The target is a secretion system C-terminal sorting domain-containing protein from candidate-phyla bacteria, or possibly one domain of it: MLVPVGREIVLMFNEASPSLTLRVYDPSGRQVDELHVPQTGGTVSWGEGYGAGVYFIRIEGDASATTQKVILIH

The starting binder is an antibody Fv: VH: QVQLKESGPGLVAPSQSLSITCTVSGFSLSSQVVHWVRQPPGKGLEWLGMMLRSGRASYNSALKSRLSISKDNSKSQVFLKMNSLQTDDTAMYYCASDVITDGTTLEYWGQGTSVTVSS VL: DIVMTQSPSSLAMSVGQKVTMNCKSSQSLYESAFDNDLLAWYQQKPGQSPKLLIYFASTRVSGVPDRFIGSGSGTDFTLTISSVEAEDLADYFCQQYYSTTYTFGGGTKVEIK

Predicted starting complex, target first:
Amino acid sequence: MLVPVGREIVLMFNEASPSLTLRVYDPSGRQVDELHVPQTGGTVSWGEGYGAGVYFIRIEGDASATTQKVILIH
Amino acid sequence: QVQLKESGPGLVAPSQSLSITCTVSGFSLSSQVVHWVRQPPGKGLEWLGMMLRSGRASYNSALKSRLSISKDNSKSQVFLKMNSLQTDDTAMYYCASDVITDGTTLEYWGQGTSVTVSS
Amino acid sequence: DIVMTQSPSSLAMSVGQKVTMNCKSSQSLYESAFDNDLLAWYQQKPGQSPKLLIYFASTRVSGVPDRFIGSGSGTDFTLTISSVEAEDLADYFCQQYYSTTYTFGGGTKVEIK
């Protein structure tokens, strides 16, 4: 899969998705942010105030979780 | 250099509220996460929660109903509040932070502040 | 919550001996995105605050002596002190940071004979 790269990271969720928790991690595996996506879906933007570099976003639903590598640039 | 220092009341009566302040220097609270951890005398460590860079907080699920964590970036302070204290809340209370410099992971802890809950 | 179980609860060793302590988690701490286990080891000397020794199960923090060796994966982890020194008298705690609520093991007390 493509690695999202940008001045901000934009994630899109459809309306049928369950309520999700996004946990943002630095490269050492420590959590640096947490965001919540309502069941209605939509877009979530992340990255303002964070330094350029590699981050990982764990997307947690009811029964499963996936983690996405992302790259912030400035 | 990075420093964290906790300041609390020392002695608190049961059923009262605890307020502890963590004062930080050497980094901005907008750039780092600060954790709260406690340790009852002679016992192990218990994670209480964290203040995320964004100003959101995450809490120990067993204590969430009694805890509030907040910060004031301009004063370089993080606050822990715990309601409805009981004697088993007697512990050393610590704040700690990760500071990442040039790809190196470092972690700093305050010296702790002792809180005794007793009538 | 992920339960962390340490053994032994205490041990005593002479200077120069190898110290081995174990940590088990109630579920896997492996995170494929990092290709690492999200497990840390802390040292707490008497009267002091905890000090991070190891993260990612086996990565030493800068400045931590080479005699401290973290190993293991999944649910079973080990901290080894290859040749213990008098200054290593401390309690040692494992901690998972895989998911909140973060949890510590009960600790292993290391005494020097």

The starting site spans a target loop, Asp26 to Gln31, with neighbouring strands and Tyr50. Binder residues are marked HC (heavy chain) or LC (light chain) and numbered sequentially along each chain; unmarked residues belong to the target. All structures and binding effects described here are computed, and none is measured.

Design 1 applies HC I100Y + LC F34Y + LC Y55N to the starting Fv, the initial template. HC Ile100 touches Asp26, LC Phe34 lies against Tyr25, Gly29 and Phe56, and LC Tyr55 meets Ser28. The result is a far poorer predicted binder. It cannot be placed reliably on the target, so contacts offer no explanation.

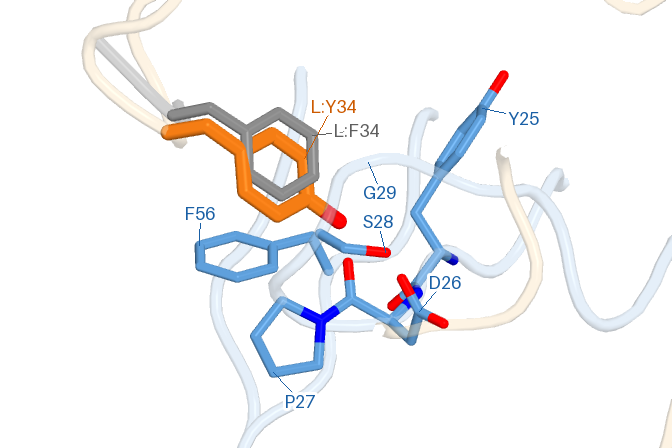
LC F34Y is overlaid on the template's pose, with the old side chain gray, the new one orange and target residues, including Tyr25, Gly29 and Phe56, blue. Only one of the repeated predictions is pictured each time, with dashes for its possible hydrogen bonds; the text goes by what most predictions agree on, which may be fewer bonds.

Design 2 carries HC L52F, at a CDR-H2 leucine that contacts Asp33. It is a better predicted binder and becomes the template. The phenylalanine spans Gln31 to Glu34, and the pose shifts: HC Arg56 gains a salt bridge to Asp33, while HC Ile100 leaves Asp26. The broad ring probably covers this stretch more fully than leucine.

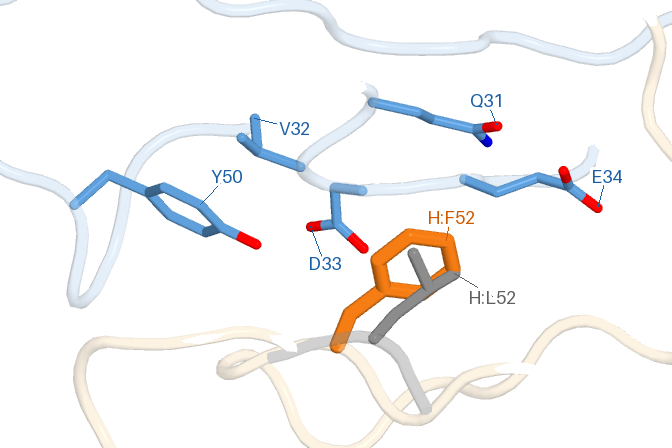
HC L52F is shown with target Gln31 to Glu34.

In design 3, HC R53Y + LC F56W, the outgoing arginine rests on Tyr50 and the phenylalanine on Ser28 and Gly29. A better predicted binder results, and both substitutions are kept. HC Tyr53 reaches Val32 as well as Tyr50, whereas LC Trp56 only grazes Ser28. Arg30 trades its salt bridge with HC Asp98 for hydrogen bonds to HC Gln32 and HC Val99. An aromatic ring may suit the largely nonpolar Val32 and Tyr50, but neither substitution is tested alone.

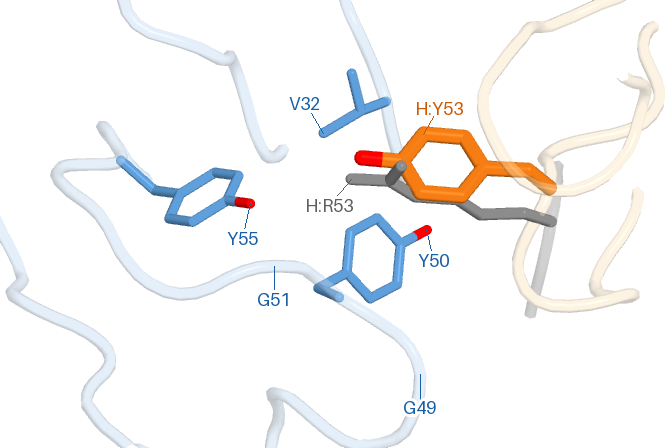
HC R53Y appears beside target Val32 and Tyr50.

Design 4, LC F34S, removes a CDR-L1 ring that contacts Tyr25, Pro27, Gly29 and Phe56. Predicted binding is about the same, and the template stands. The serine touches Ser28, and HC Asp102 gains a salt bridge to Arg30. Such rearrangements may offset the lost packing.

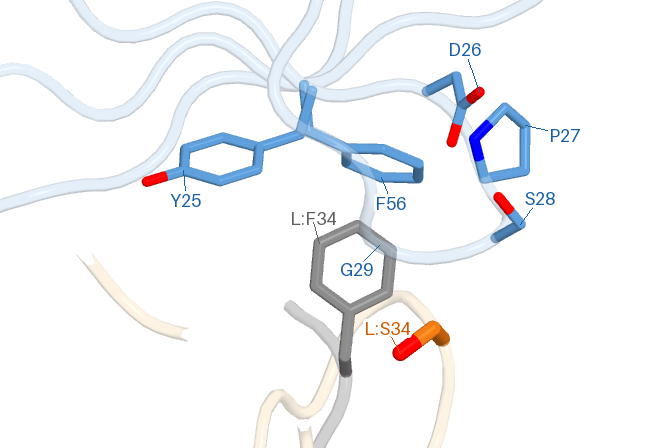
LC F34S is shown with target Tyr25 to Gly29 and Phe56.

Design 5 is HC S58M + HC V99Q. The serine hydrogen-bonds to Glu34, and the valine's backbone to Arg30. The pair gives a poorer predicted binder and is dropped. Methionine merely leans on Glu34, and glutamine hardly reaches Arg30, so the loss of polar bonds to two charged residues is a plausible cause.

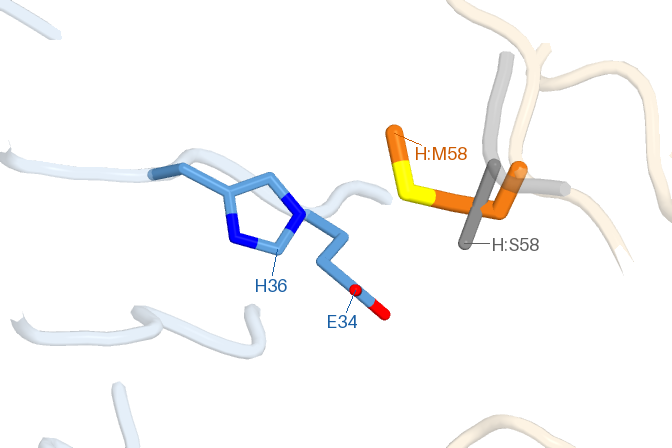
HC S58M is drawn with target Glu34 and His36.

Design 6, HC Y53L + LC Y98H, replaces two tyrosines. The first contacts Val32 and Tyr50; the second lies against Arg58 and bonds through its backbone to Tyr25 and Arg58. The design is a comparable predicted binder and is not adopted. Leucine retains Tyr50 and histidine the bond to Tyr25, which may be enough.

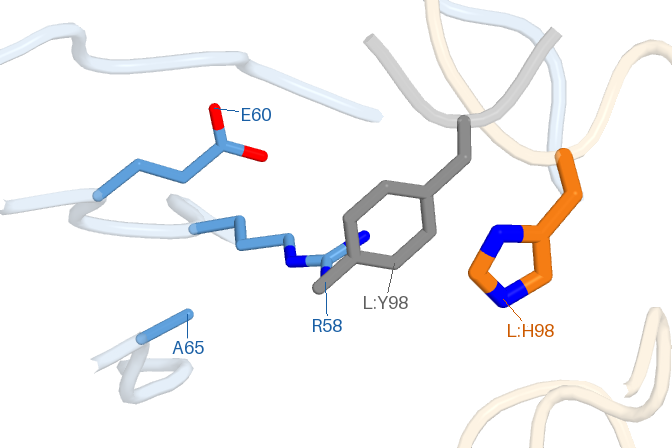
LC Y98H appears with target Arg58, Glu60 and Ala65.

In design 7, HC S54G + HC T105A, the original serine bonds to Asp33 and touches Tyr50, while the threonine has no persistent contact. Predicted binding changes little, leaving the template in place. The glycine backbone hydrogen-bonds to Tyr50, perhaps compensating for the missing hydroxyl.

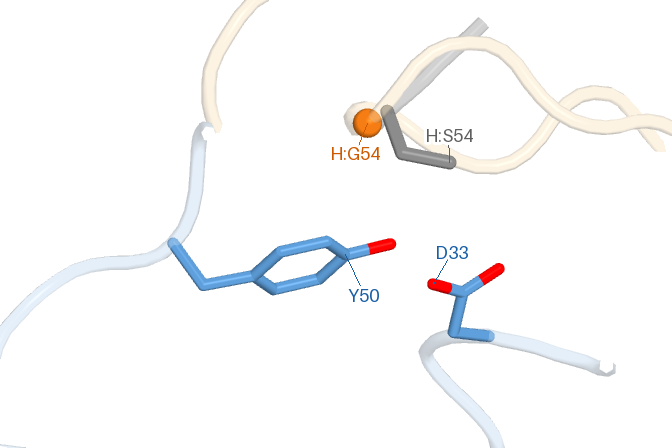
HC S54G is shown with target Asp33 and Tyr50.

Design 8 combines LC F34M + LC Y97R + LC Y98F. LC Phe34 covers Tyr25, Phe56 and the target loop, LC Tyr97 lacks a stable partner, and LC Tyr98 engages Tyr25 and Arg58. As a predicted binder it roughly equals the template, which is retained. Methionine still meets Tyr25 and Phe56, and arginine skims Tyr25. LC Phe98 preserves the tyrosine's contacts, suggesting that the hydroxyl is dispensable.

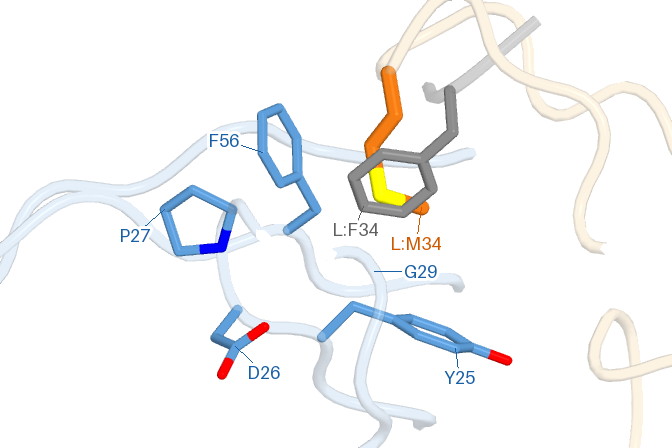
LC F34M is drawn with target Tyr25, Pro27, Gly29 and Phe56.

Design 9, HC V33N + HC I100S, changes a CDR-H1 valine that brushes Gln31 and Val32 and a CDR-H3 isoleucine now without lasting contact. This is a better predicted binder and the new template. The asparagine hydrogen-bonds to the Gln31 backbone, while the serine finds no steady partner. An amide probably suits that backbone better than valine does, although the serine may also contribute.

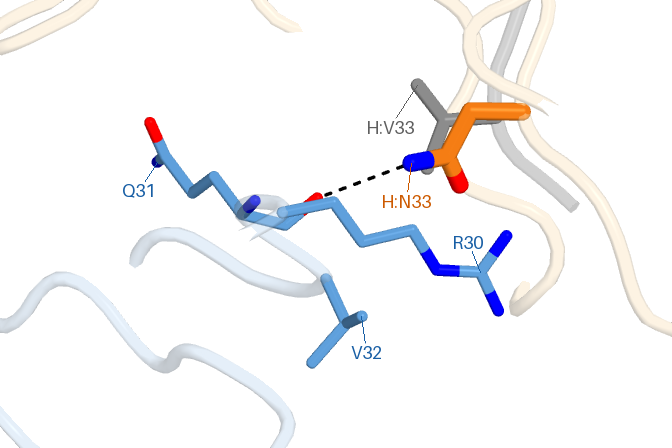
HC V33N appears with target Arg30, Gln31 and Val32.

Design 10 introduces LC E31Y + LC L38F in CDR-L1. The glutamate forms a salt bridge with Arg58 and a hydrogen bond with Thr67; the leucine lightly touches Tyr25 and Arg58. The outcome is a similar predicted binder, so the template is unchanged. Tyrosine keeps the Thr67 bond and lies against Tyr25 and Arg58, and phenylalanine meets Gly29. Added packing may balance the lost charge pair.

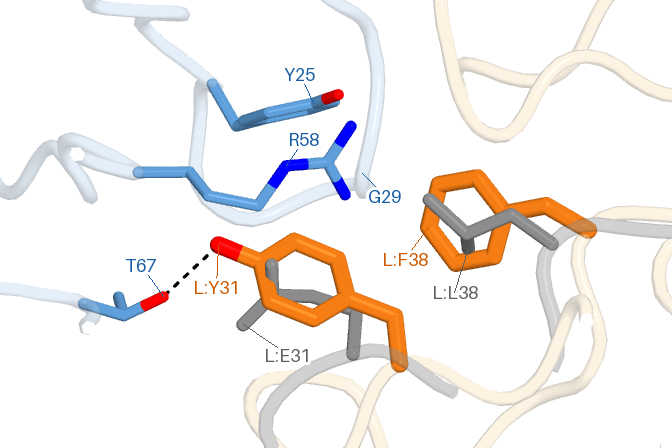
LC E31Y + LC L38F is shown with target Tyr25, Gly29, Arg58 and Thr67.

Design 11, HC F52I + LC Y102W, alters the ring spanning Gln31 to Glu34 and a CDR-L3 tyrosine bonded to Gln31. It is a poorer predicted binder and is set aside. Isoleucine misses Glu34, and tryptophan loses the Gln31 bond and only grazes Arg23. Either could loosen the hold on this stretch.

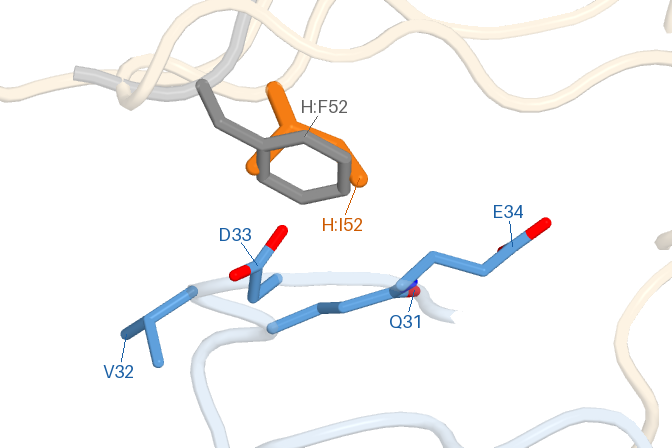
HC F52I is drawn with target Gln31 to Glu34.

In design 12, HC M50N + LC E31L, the methionine being replaced skims Gln31, and the glutamate engages Arg58 and Thr67. A far poorer predicted binder emerges and is discarded. Asparagine makes no stable contact, leucine makes only marginal ones, and hydrogen bonds to Tyr50, Glu34 and Glu60 disappear elsewhere. Unlike tyrosine in design 10, leucine seems to offer nothing in place of the salt bridge, though HC M50N may share responsibility.

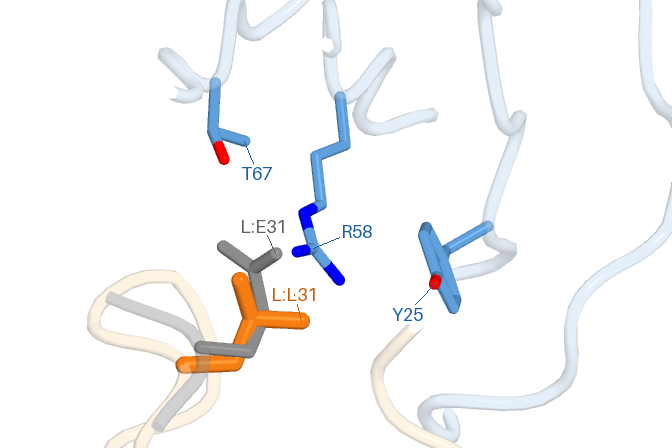
LC E31L appears with target Tyr25, Arg58 and Thr67.

Design 13 is HC S100W + LC F34W. The serine has no steady partner, and the phenylalanine covers Tyr25, Pro27, Gly29 and Phe56. This too is a far poorer predicted binder, and the template stays. LC Trp34 keeps that packing and adds bonds to the Asp26 and Pro27 backbones, while HC Trp100 makes no lasting contact. Light-chain contacts with Arg23, Glu60 and Thr67 are lost, hinting that added bulk disturbs the loops, but the contacts do not fully explain so large a decline.

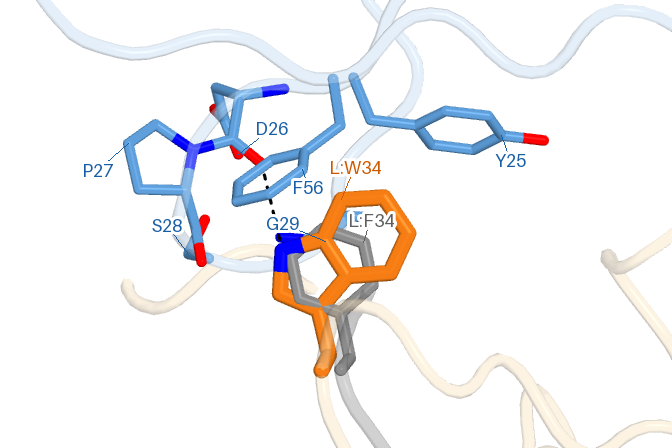
LC F34W is shown with target Tyr25 to Gly29 and Phe56.

Design 14, HC Y53L + HC S58D, replaces the tyrosine on Val32 and Tyr50 and the serine bonded to Glu34. It proves a poorer predicted binder and is not kept. Leucine retains Tyr50, but aspartate puts a negative charge beside Glu34. Because HC Y53L is tolerated in design 6, repulsion is the likelier cause.

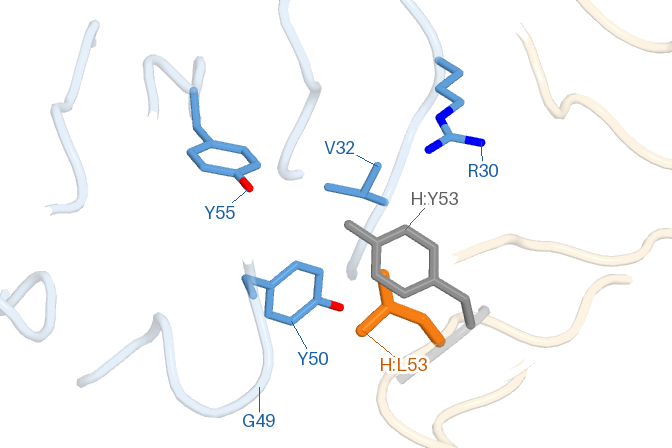
HC Y53L is drawn with target Arg30, Val32 and Tyr50.

Design 15 combines HC S54G + HC T101G + LC L38F. The serine now bonds to Tyr50, the threonine has no persistent contact, and the leucine brushes Tyr25 and Arg58. Together they yield a better predicted binder, which becomes the template. LC Phe38 settles against Tyr25, HC Gly54 scarcely reaches Tyr50, and HC Gly101 has no stable partner. Ring packing or greater backbone freedom may help. The source is unresolved, since HC S54G and LC L38F each also occur in a neutral design.

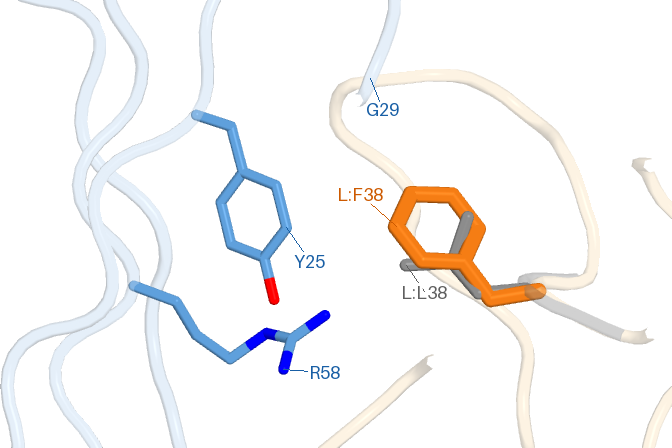
LC L38F appears with target Tyr25, Gly29 and Arg58.

Design 16, HC G54W + LC F34W, changes the glycine grazing Tyr50 and the phenylalanine over Tyr25, Phe56 and the target loop. It is a far poorer predicted binder and is dropped. No dependable pose is obtained, so crowding by the tryptophans is only a conjecture.

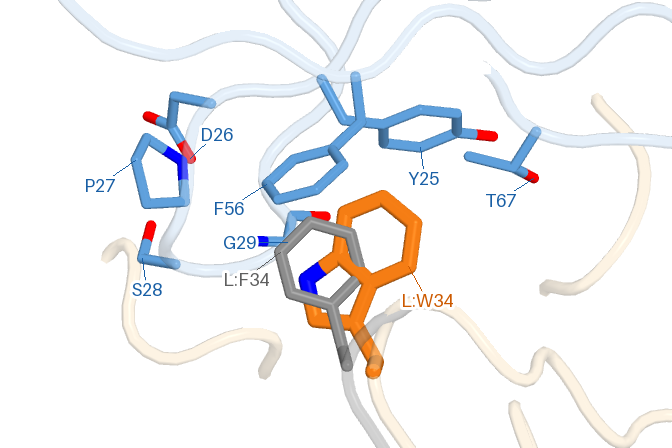
LC F34W is shown with target Tyr25 to Gly29, Phe56 and Thr67.

The best overall is design 15, a far better predicted binder than the starting Fv, with a confidently modelled interface. It carries HC V33N + L52F + R53Y + S54G + I100S + T101G and LC L38F + F56W.

Its sequence is: VH: QVQLKESGPGLVAPSQSLSITCTVSGFSLSSQNVHWVRQPPGKGLEWLGMMFYGGRASYNSALKSRLSISKDNSKSQVFLKMNSLQTDDTAMYYCASDVSGDGTTLEYWGQGTSVTVSS VL: DIVMTQSPSSLAMSVGQKVTMNCKSSQSLYESAFDNDFLAWYQQKPGQSPKLLIYWASTRVSGVPDRFIGSGSGTDFTLTISSVEAEDLADYFCQQYYSTTYTFGGGTKVEIK

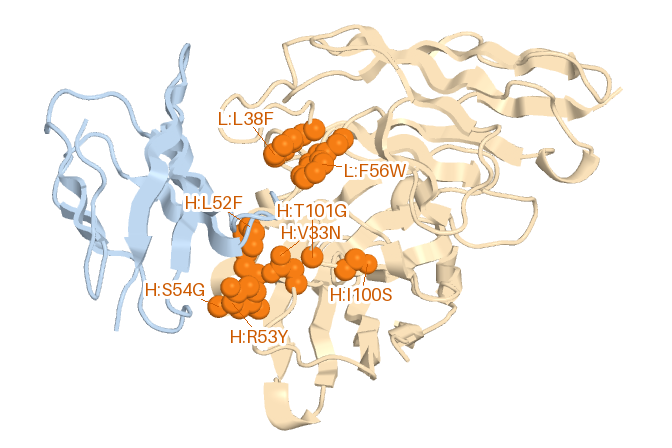
The final complex shows the target in pale blue and the binder in pale orange, with substituted side chains as orange spheres.

On the heavy chain, the predictions favor phenylalanine at HC 52 across Gln31 to Glu34, the only gain traced to a single substitution. Combined changes support an amide at HC 33 for the Gln31 backbone, tyrosine or leucine at HC 53 against Tyr50, a small residue at HC 54 and a small hydrogen-bond donor at HC 58 for Glu34. HC Arg56 pairs with Asp33, and HC Gln32 bonds to Arg30.

On the light chain, they favor glutamate or tyrosine at LC 31 to engage Arg58 and Thr67, tyrosine at LC 102 for Gln31, and possibly a ring at LC 38 against Tyr25. LC 98 to 100 supply further hydrogen bonds. LC Phe34 packs broadly, yet smaller residues are tolerated there. The predictions disfavor aspartate or methionine at HC 58, leucine at LC 31, anything larger than phenylalanine at LC 34, and bulky aromatics at HC 54 or HC 100, although each of these cautions rests on designs with several substitutions.